Designing a minibinder against single-stranded DNA-binding protein from Pseudomonadota

Target sequence: MARGINKVILIGTLGNDPDVKHLPNTNCMATISVATNESWKDKTTGELKTKTEWHRVVLFGKVAEIAEQYLTKGSQVYIEGKLQTKKWTDQTGQDKYSTDVVVDMMGQLQMLGGKPTLPNSTNQNQAATLAVKPPTKEALEMEDSIPF

Starting binder sequence: SYEEEFAEILRSNFAYLLRLLLAGNRGGKEKHLAEFREFLFHYLYYVLYPDESEEEVKRIVDEIVREMREAVEEAYAALQ

Backbone model:
Amino acid sequence: MARGINKVILIGTLGNDPDVKHLPNTNCMATISVATNESWKDKTTGELKTKTEWHRVVLFGKVAEIAEQYLTKGSQVYIEGKLQTKKWTDQTGQDKYSTDVVVDMMGQLQMLGGKPTLPNSTNQNQAATLAVKPPTKEALEMEDSIPF
Amino acid sequence: SYEEEFAEILRSNFAYLLRLLLAGNRGGKEKHLAEFREFLFHYLYYVLYPDESEEEVKRIVDEIVREMREAVEEAYAALQ
């Protein structure tokens, strides 16, 4: 039956509003870009280091409808999905690879709370979202290596 | 199950296309078929056939869309 496990768990922040395709008869898919941040102290300098990874996430079905209805730029989400790497050829004839996180009926999308607040306070999530531009699909594909 | 979800996708789009034809809206039928083809391509490419090439998925999608178009037209003709 199963020959391994293909499971991705992400907790992160949307870099843009969902890109939604919703057919009039109910079928829905959505694409979101999710940032995950890691921080650590450099052992030598003591400086705080930060790394942001961007993940392209493709949603189908109910999770796509939830994304359409409730998610916006800056929303924090919990995601369970699977990795898929696709091969495509660019305008120069070179093979390229892109990796997506796919969330379908077997996966999960959960909202983790709070939207950015209005101007009476500066919300760190709002500032972080505004400061970090989500990469294009091509940029994400260039960052991916062939996984093992 | 994925099979049940796929069957519902097919059934609901068939019904919607037939309703458009019954309403005399052939332009809307063609627009919906184009949008359905695009959705179906992504659904097959990411969900049902993740290991197939883009070209093979396009071939499968085009076959499904052609069959659905024919079935919807046959059902419409039978109701006239």

Every structure and effect described here is a computed prediction, and none comes from a binding measurement.

Round 1. Problem: The binder's Phe36, in helix 2, only grazes the target's Leu23. If we swap in Phe36→Tyr, is the binder predicted to hold the target any differently? Solution: Yes, it loses hold in the model, and the starting design remains the incumbent. The tyrosine also just brushes Leu23, while the binder's Tyr46 loses its hydrogen bond to the target's Arg56. The added hydroxyl may be a poor match for a nonpolar neighbour, though the local contacts do not explain the distant loss.

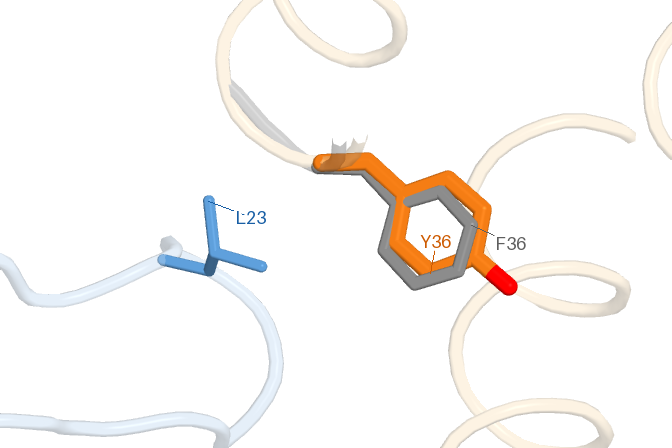
Phe36→Tyr beside the target's Leu23, with the old binder laid onto the new pose, the old side chain gray, the new one orange and target residues blue. Only one of the repeated predictions is pictured each time, with dashes for its possible hydrogen bonds; the text goes by what most predictions agree on, which may be fewer bonds.

Round 2. Problem: The binder's His42, in helix 2, rests against the target's Met29 and Phe60. Could His42→Asp give a tighter predicted hold? Solution: No, the modelled hold is looser, so the incumbent stays. Aspartate still touches both residues and forms a salt bridge with the target's Lys21, but the binder's Glu38 loses its own bridge and packing with that lysine. One ion pair seems merely to replace another, at the price of putting a charge beside two hydrophobic side chains.

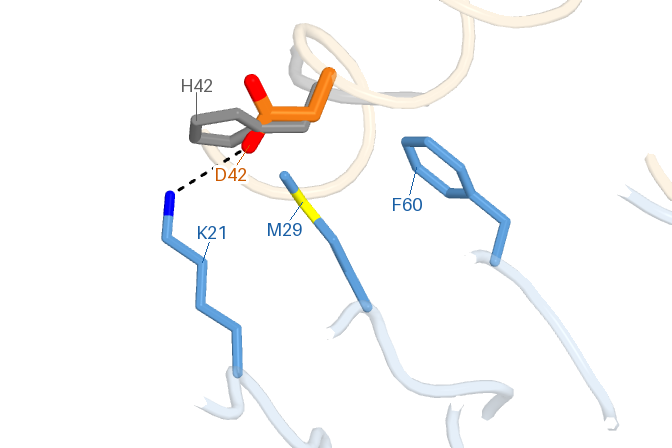
His42→Asp with the target's Lys21, Met29 and Phe60.

Round 3. Problem: The binder's His42 still lies on the target's Met29 and Phe60. Rate His42→Tyr for predicted binding: helps, hurts or neutral? Solution: It helps, and this variant becomes the incumbent. Tyrosine keeps the same two partners. Its larger ring probably covers the methionine and phenylalanine better than histidine does, and a preference for nonpolar surface would also account for the result with aspartate.

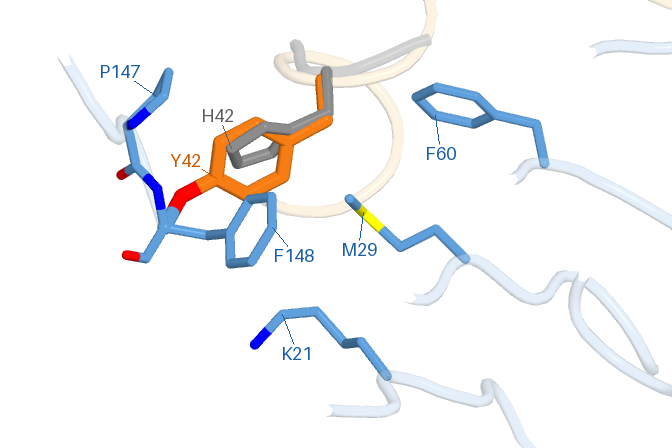
His42→Tyr with the target's Lys21, Met29, Phe60, Pro147 and Phe148.

Round 4. Problem: The binder's Tyr16, in helix 1, sits against Pro24 and Asn25 in a target loop. Does Tyr16→Glu weaken the predicted interaction? Solution: Yes, it weakens it, and the substitution is dropped. Glutamate loses Pro24 and hardly reaches Asn25, and the binder's His32 also slips off Asn25. Aromatic rings stack well on proline, and a flexible, charged side chain likely offers this loop no comparable surface.

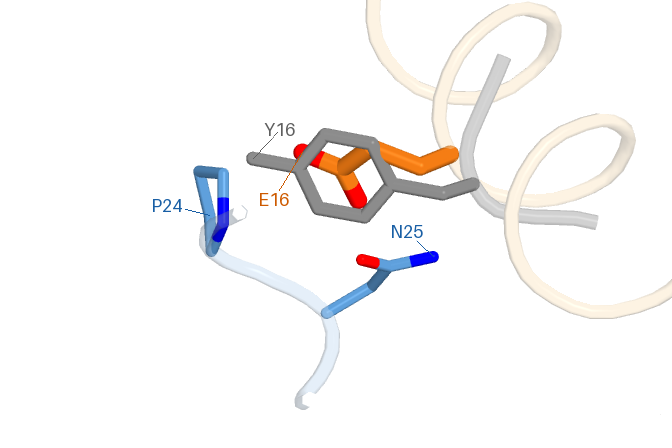
Tyr16→Glu with the target's Pro24 and Asn25.

Round 5. Problem: The binder's Tyr43, in helix 2, leans on the target's Phe60. With Tyr43→Thr swapped in, does the predicted hold change? Solution: Yes, it falls sharply, and the incumbent is kept. The variant cannot be placed on the target with confidence, so there are no new contacts to read. Threonine is presumably too short to replace the contact between two rings, and its branched side chain is also less comfortable in a helix.

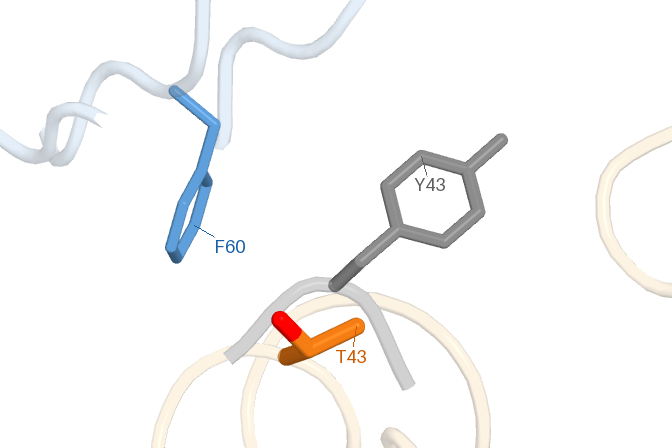
Tyr43→Thr with the target's Phe60.

Round 6. Problem: The binder's Glu38, in helix 2, lies along the target's Lys21 and forms a salt bridge with it. Could Glu38→Tyr tighten the modelled hold? Solution: No, the predicted hold is much looser, and the incumbent stands. Tyrosine still touches the lysine but has no charge to pair with it. The binder's Phe36 and Val47 also lose contact with the target's Leu23 and Asp104, respectively. The missing bridge is a likely cause, perhaps compounded by a bulky ring shifting the helix.

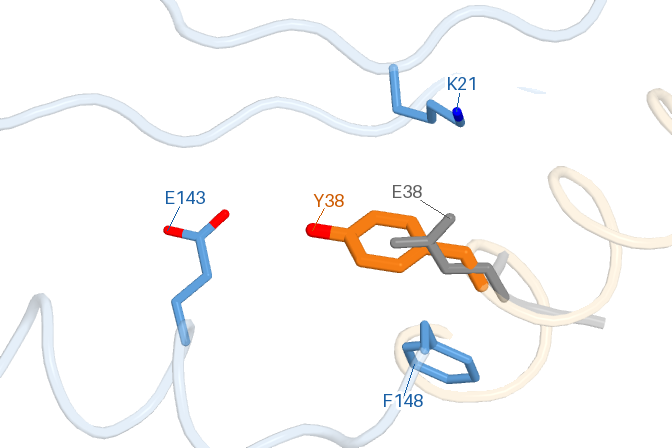
Glu38→Tyr with the target's Lys21, Glu143 and Phe148.

Round 7. Problem: The binder's Pro50, in the loop after helix 2, makes a backbone hydrogen bond to the target's Lys86. Is Pro50→Arg expected to help binding, hurt it or be neutral? Solution: It hurts in the prediction and is not carried forward. Arginine preserves the backbone bond and touches the target's Gln84, but brings its positive charge close to the target's Lys82. The binder's His32 also leaves the target's Asn25. Charge repulsion, and possibly the loss of proline's stiffness, may outweigh the added contact.

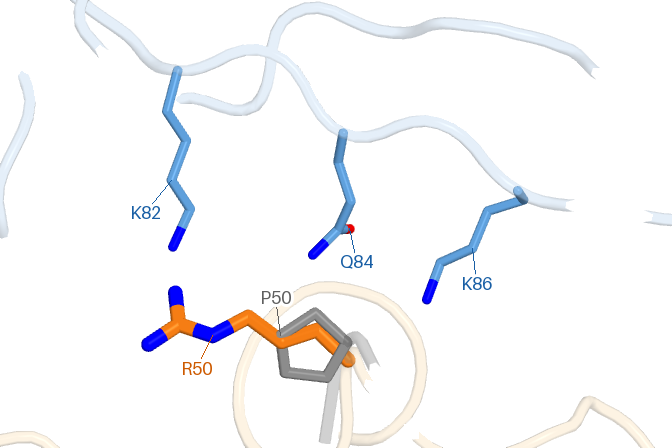
Pro50→Arg with the target's Lys82, Gln84 and Lys86.

Round 8. Problem: In the incumbent, which now carries Tyr42, the binder's Phe36 is nestled against the target's Leu23. Does Phe36→Tyr weaken the predicted interaction in this setting? Solution: Yes, severely, and phenylalanine stays. No reliable bound arrangement emerges. The direction matches round 1, and the larger penalty may arise because the ring now sits closer to the leucine, leaving less room for a polar hydroxyl.

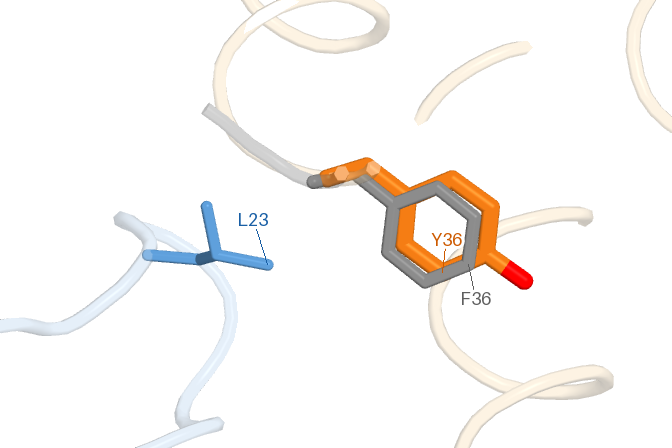
Phe36→Tyr with the target's Leu23.

Round 9. Problem: The binder's His32, in helix 2, contacts the target's Leu23 and Asn25. If we swap in His32→Tyr, does the modelled hold differ? Solution: Yes, the binder is predicted to lose hold, so histidine is retained. Tyrosine touches the target's Pro24 and hydrogen-bonds to Asn25, but gives up Leu23. The longer side chain may fit this corner less well, with a hydrogen bond failing to repay the lost hydrophobic contact.

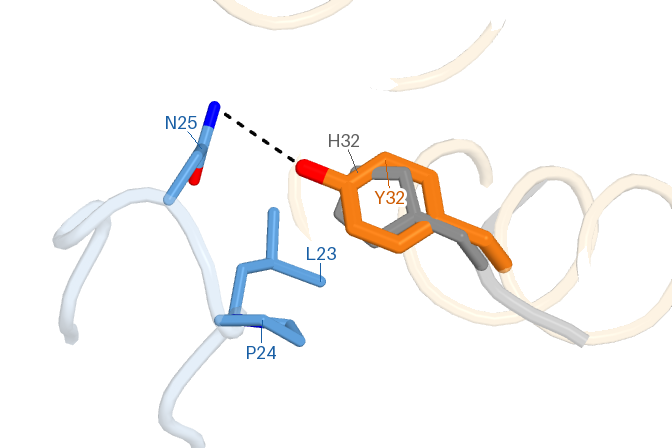
His32→Tyr with the target's Leu23, Pro24 and Asn25.

Round 10. Problem: The binder's Glu54, in helix 3, has no consistent partner on the target. Could Glu54→Arg bring a tighter predicted hold? Solution: No, the computed hold stays similar, and the incumbent is unchanged. Arginine hydrogen-bonds to the backbone of the target's Ser145, and the binder's Tyr42 picks up the target's Ile146, while the binder's His32 loses the target's Asn25. Both new partners lie near the end of the target chain, which may be too mobile to provide much grip.

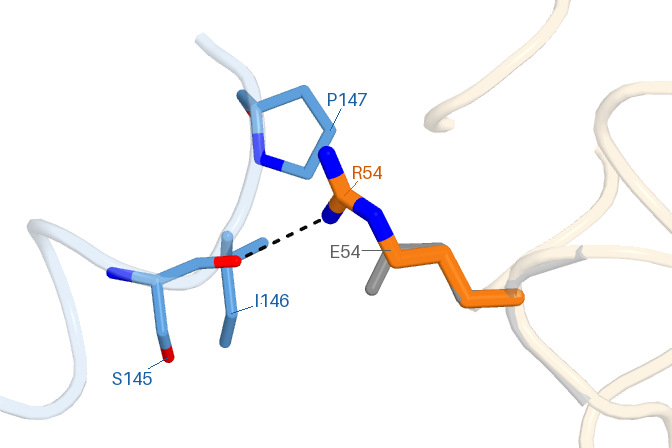
Glu54→Arg with the target's Ser145, Ile146 and Pro147.

Round 11. Problem: The binder's Glu5, in helix 1, rests on the target's Met105. How does Glu5→Asn rate in the model: helpful, harmful or neutral? Solution: It is predicted to harm binding and is set aside. Asparagine still touches Met105. The binder's Glu38 and Tyr42 gain the target's Phe148 and Ile146, respectively, while the binder's His32 loses the target's Asn25. These contacts do not clearly explain the decline, though asparagine is a poorer helix former than glutamate.

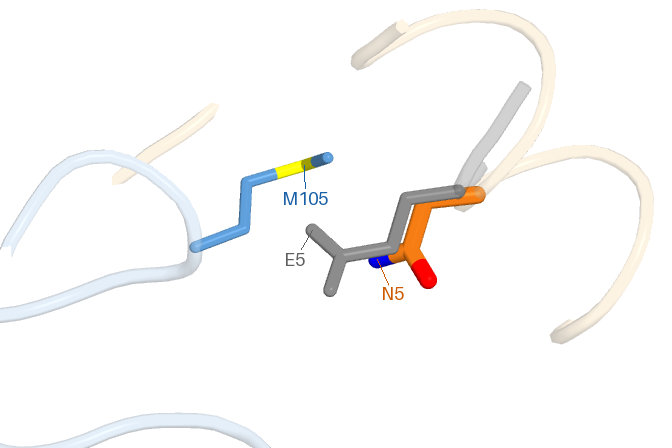
Glu5→Asn with the target's Met105.

Round 12. Problem: The binder's Tyr2, at the start of helix 1, hydrogen-bonds to the target's Asp104 and lies across Asp104, Met105 and Met106. Does Tyr2→Ser weaken the computed interaction? Solution: Yes, the predicted loss is large, and the incumbent stays. The model finds no dependable placement for this variant. Serine keeps a hydroxyl, but probably lacks both the reach to meet the aspartate and the surface to cover the methionines.

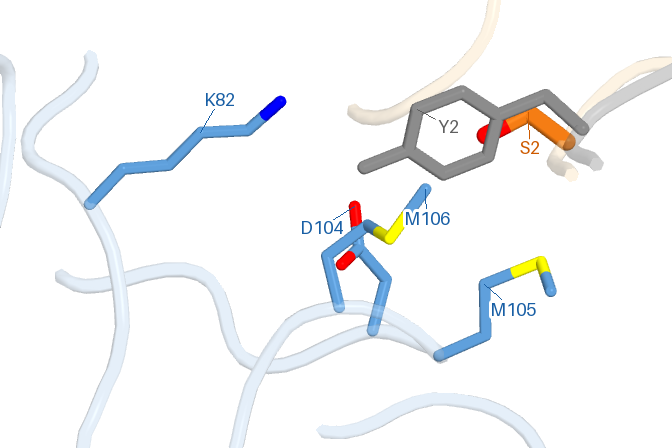
Tyr2→Ser, with the variant laid onto the earlier design's pose, beside the target's Lys82, Asp104, Met105 and Met106.

Round 13. Problem: The binder's Glu38 has its packing and salt bridge with the target's Lys21. With Glu38→Gln swapped in, is the hold expected to change? Solution: Yes, the predicted hold loosens, and glutamate stays. Glutamine makes no lasting contact with the target, and the binder's Val47 comes off the target's Asp104. Because glutamine has nearly glutamate's shape, this result and round 6 together suggest that the negative charge is what counts here.

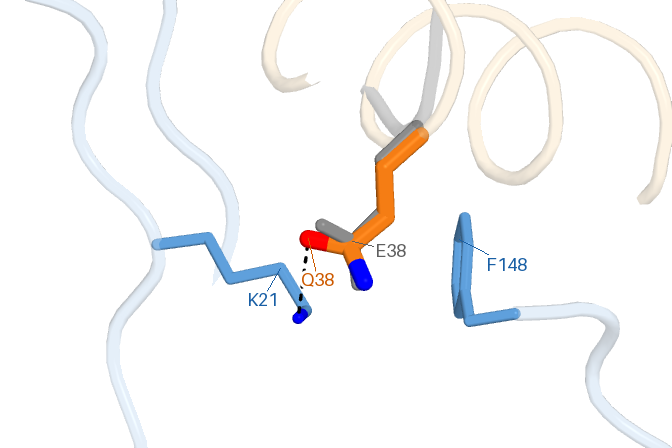
Glu38→Gln with the target's Lys21 and Phe148.

Round 14. Problem: The binder's Tyr45, in helix 2, lies against the target's Lys86 and makes a backbone hydrogen bond to it. Could Tyr45→Phe give a tighter modelled hold? Solution: Yes, the predicted hold is much tighter, and this variant becomes the incumbent. Phenylalanine keeps both interactions and adds contact with the target's Trp88. The binder's Phe41 also meets Trp88, and its Glu54 hydrogen-bonds to the backbone of the target's Thr89, although its His32 loses the target's Asn25. Removing the hydroxyl plausibly lets the tryptophan settle into a nonpolar cluster with the two phenylalanines.

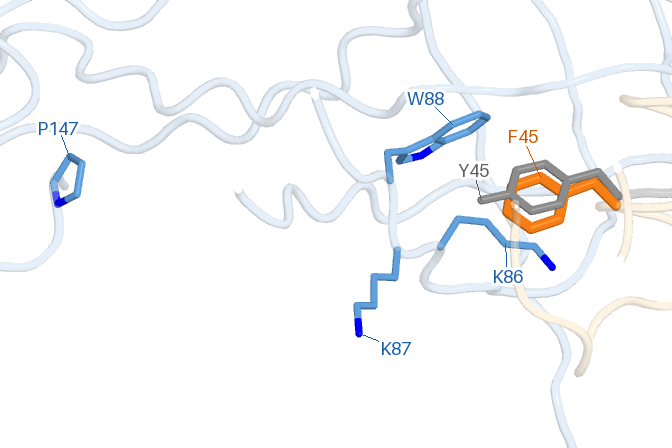
Tyr45→Phe with the target's Lys86, Lys87, Trp88 and Pro147.

Round 15. Problem: The binder's Leu22, in helix 1, makes no regular contact with the target. Does Leu22→Met help, hurt or prove neutral for predicted binding? Solution: It is about neutral, and the incumbent keeps its leucine. Methionine does not engage the target either. An exchange between similar hydrophobic residues away from the interface probably changes little that the target encounters.

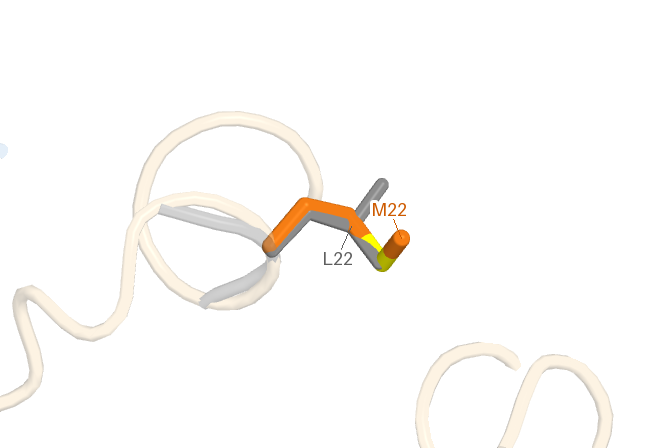
Leu22→Met, with the old binder laid onto the new pose and no target residue near enough to draw.

Round 16. Problem: The binder's Ile9, in helix 1, presses against the target's Asn27. Does Ile9→Asn weaken the modelled interaction? Solution: Yes, it is predicted to weaken it, so isoleucine remains. The new asparagine hydrogen-bonds to Asn27 in place of the packing, and the binder's His32 loses the target's Pro24. A polar group must shed water to form such a bond, so the net gain may be smaller than that from a snug nonpolar contact.

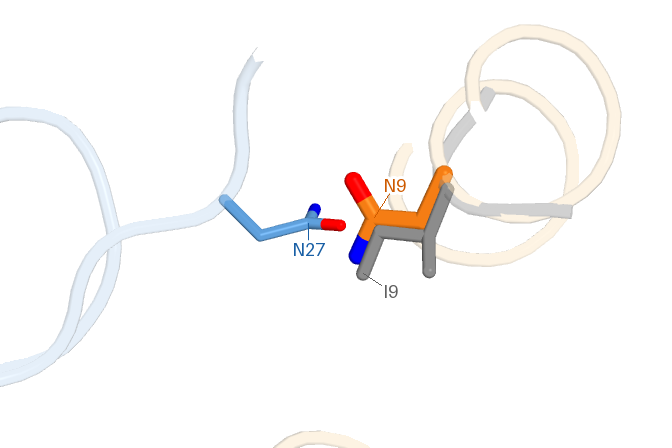
Ile9→Asn with the target's Asn27.

The best design overall is the one from round 14, carrying His42→Tyr and Tyr45→Phe. It has a confidently modelled interface and is predicted to bind far better than the starting design.

Final binder sequence: SYEEEFAEILRSNFAYLLRLLLAGNRGGKEKHLAEFREFLFYYLFYVLYPDESEEEVKRIVDEIVREMREAVEEAYAALQ

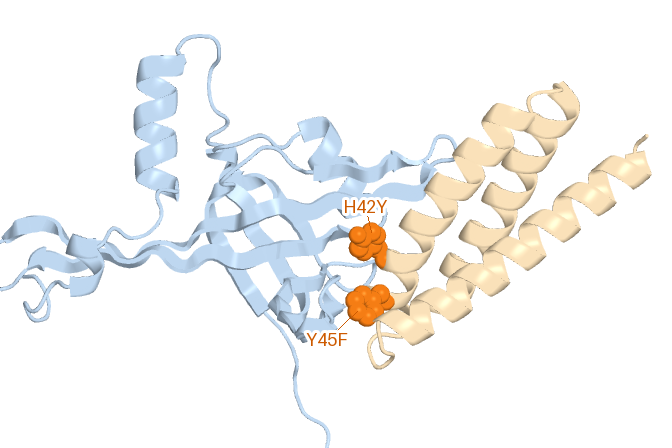
The final complex, with the target pale blue, the binder pale orange and the side chains that differ from the start shown as orange spheres.

The predictions favor a binder that lays an aromatic helix across the target's strands. They prefer tyrosine at binder positions 42 and 43, against the target's Phe60 and, for position 42, Met29. They prefer phenylalanine at 36 beside the target's Leu23, and at 45, where it joins the binder's Phe41 on the target's Trp88. The binder's Phe39, Tyr46 and Val47 also carry this surface, with Tyr46 hydrogen-bonding to the target's Arg56 and Asp100, but no substitution tests them.

Around that core, the predictions favor an acid at binder position 38 for the target's Lys21, tyrosine at 2 for the target's Asp104 and neighbouring methionines, and tyrosine at 16 for the target's Pro24 and Asn25. The binder's Glu5, Ile9, His32 and Pro50 each outperform the one alternative tried. The modelled results argue against shrinking the contacting rings, adding a hydroxyl at 36 or 45, placing an acid at 42, bringing positive charge near the target's Lys82, or trading close packing for a lone hydrogen bond.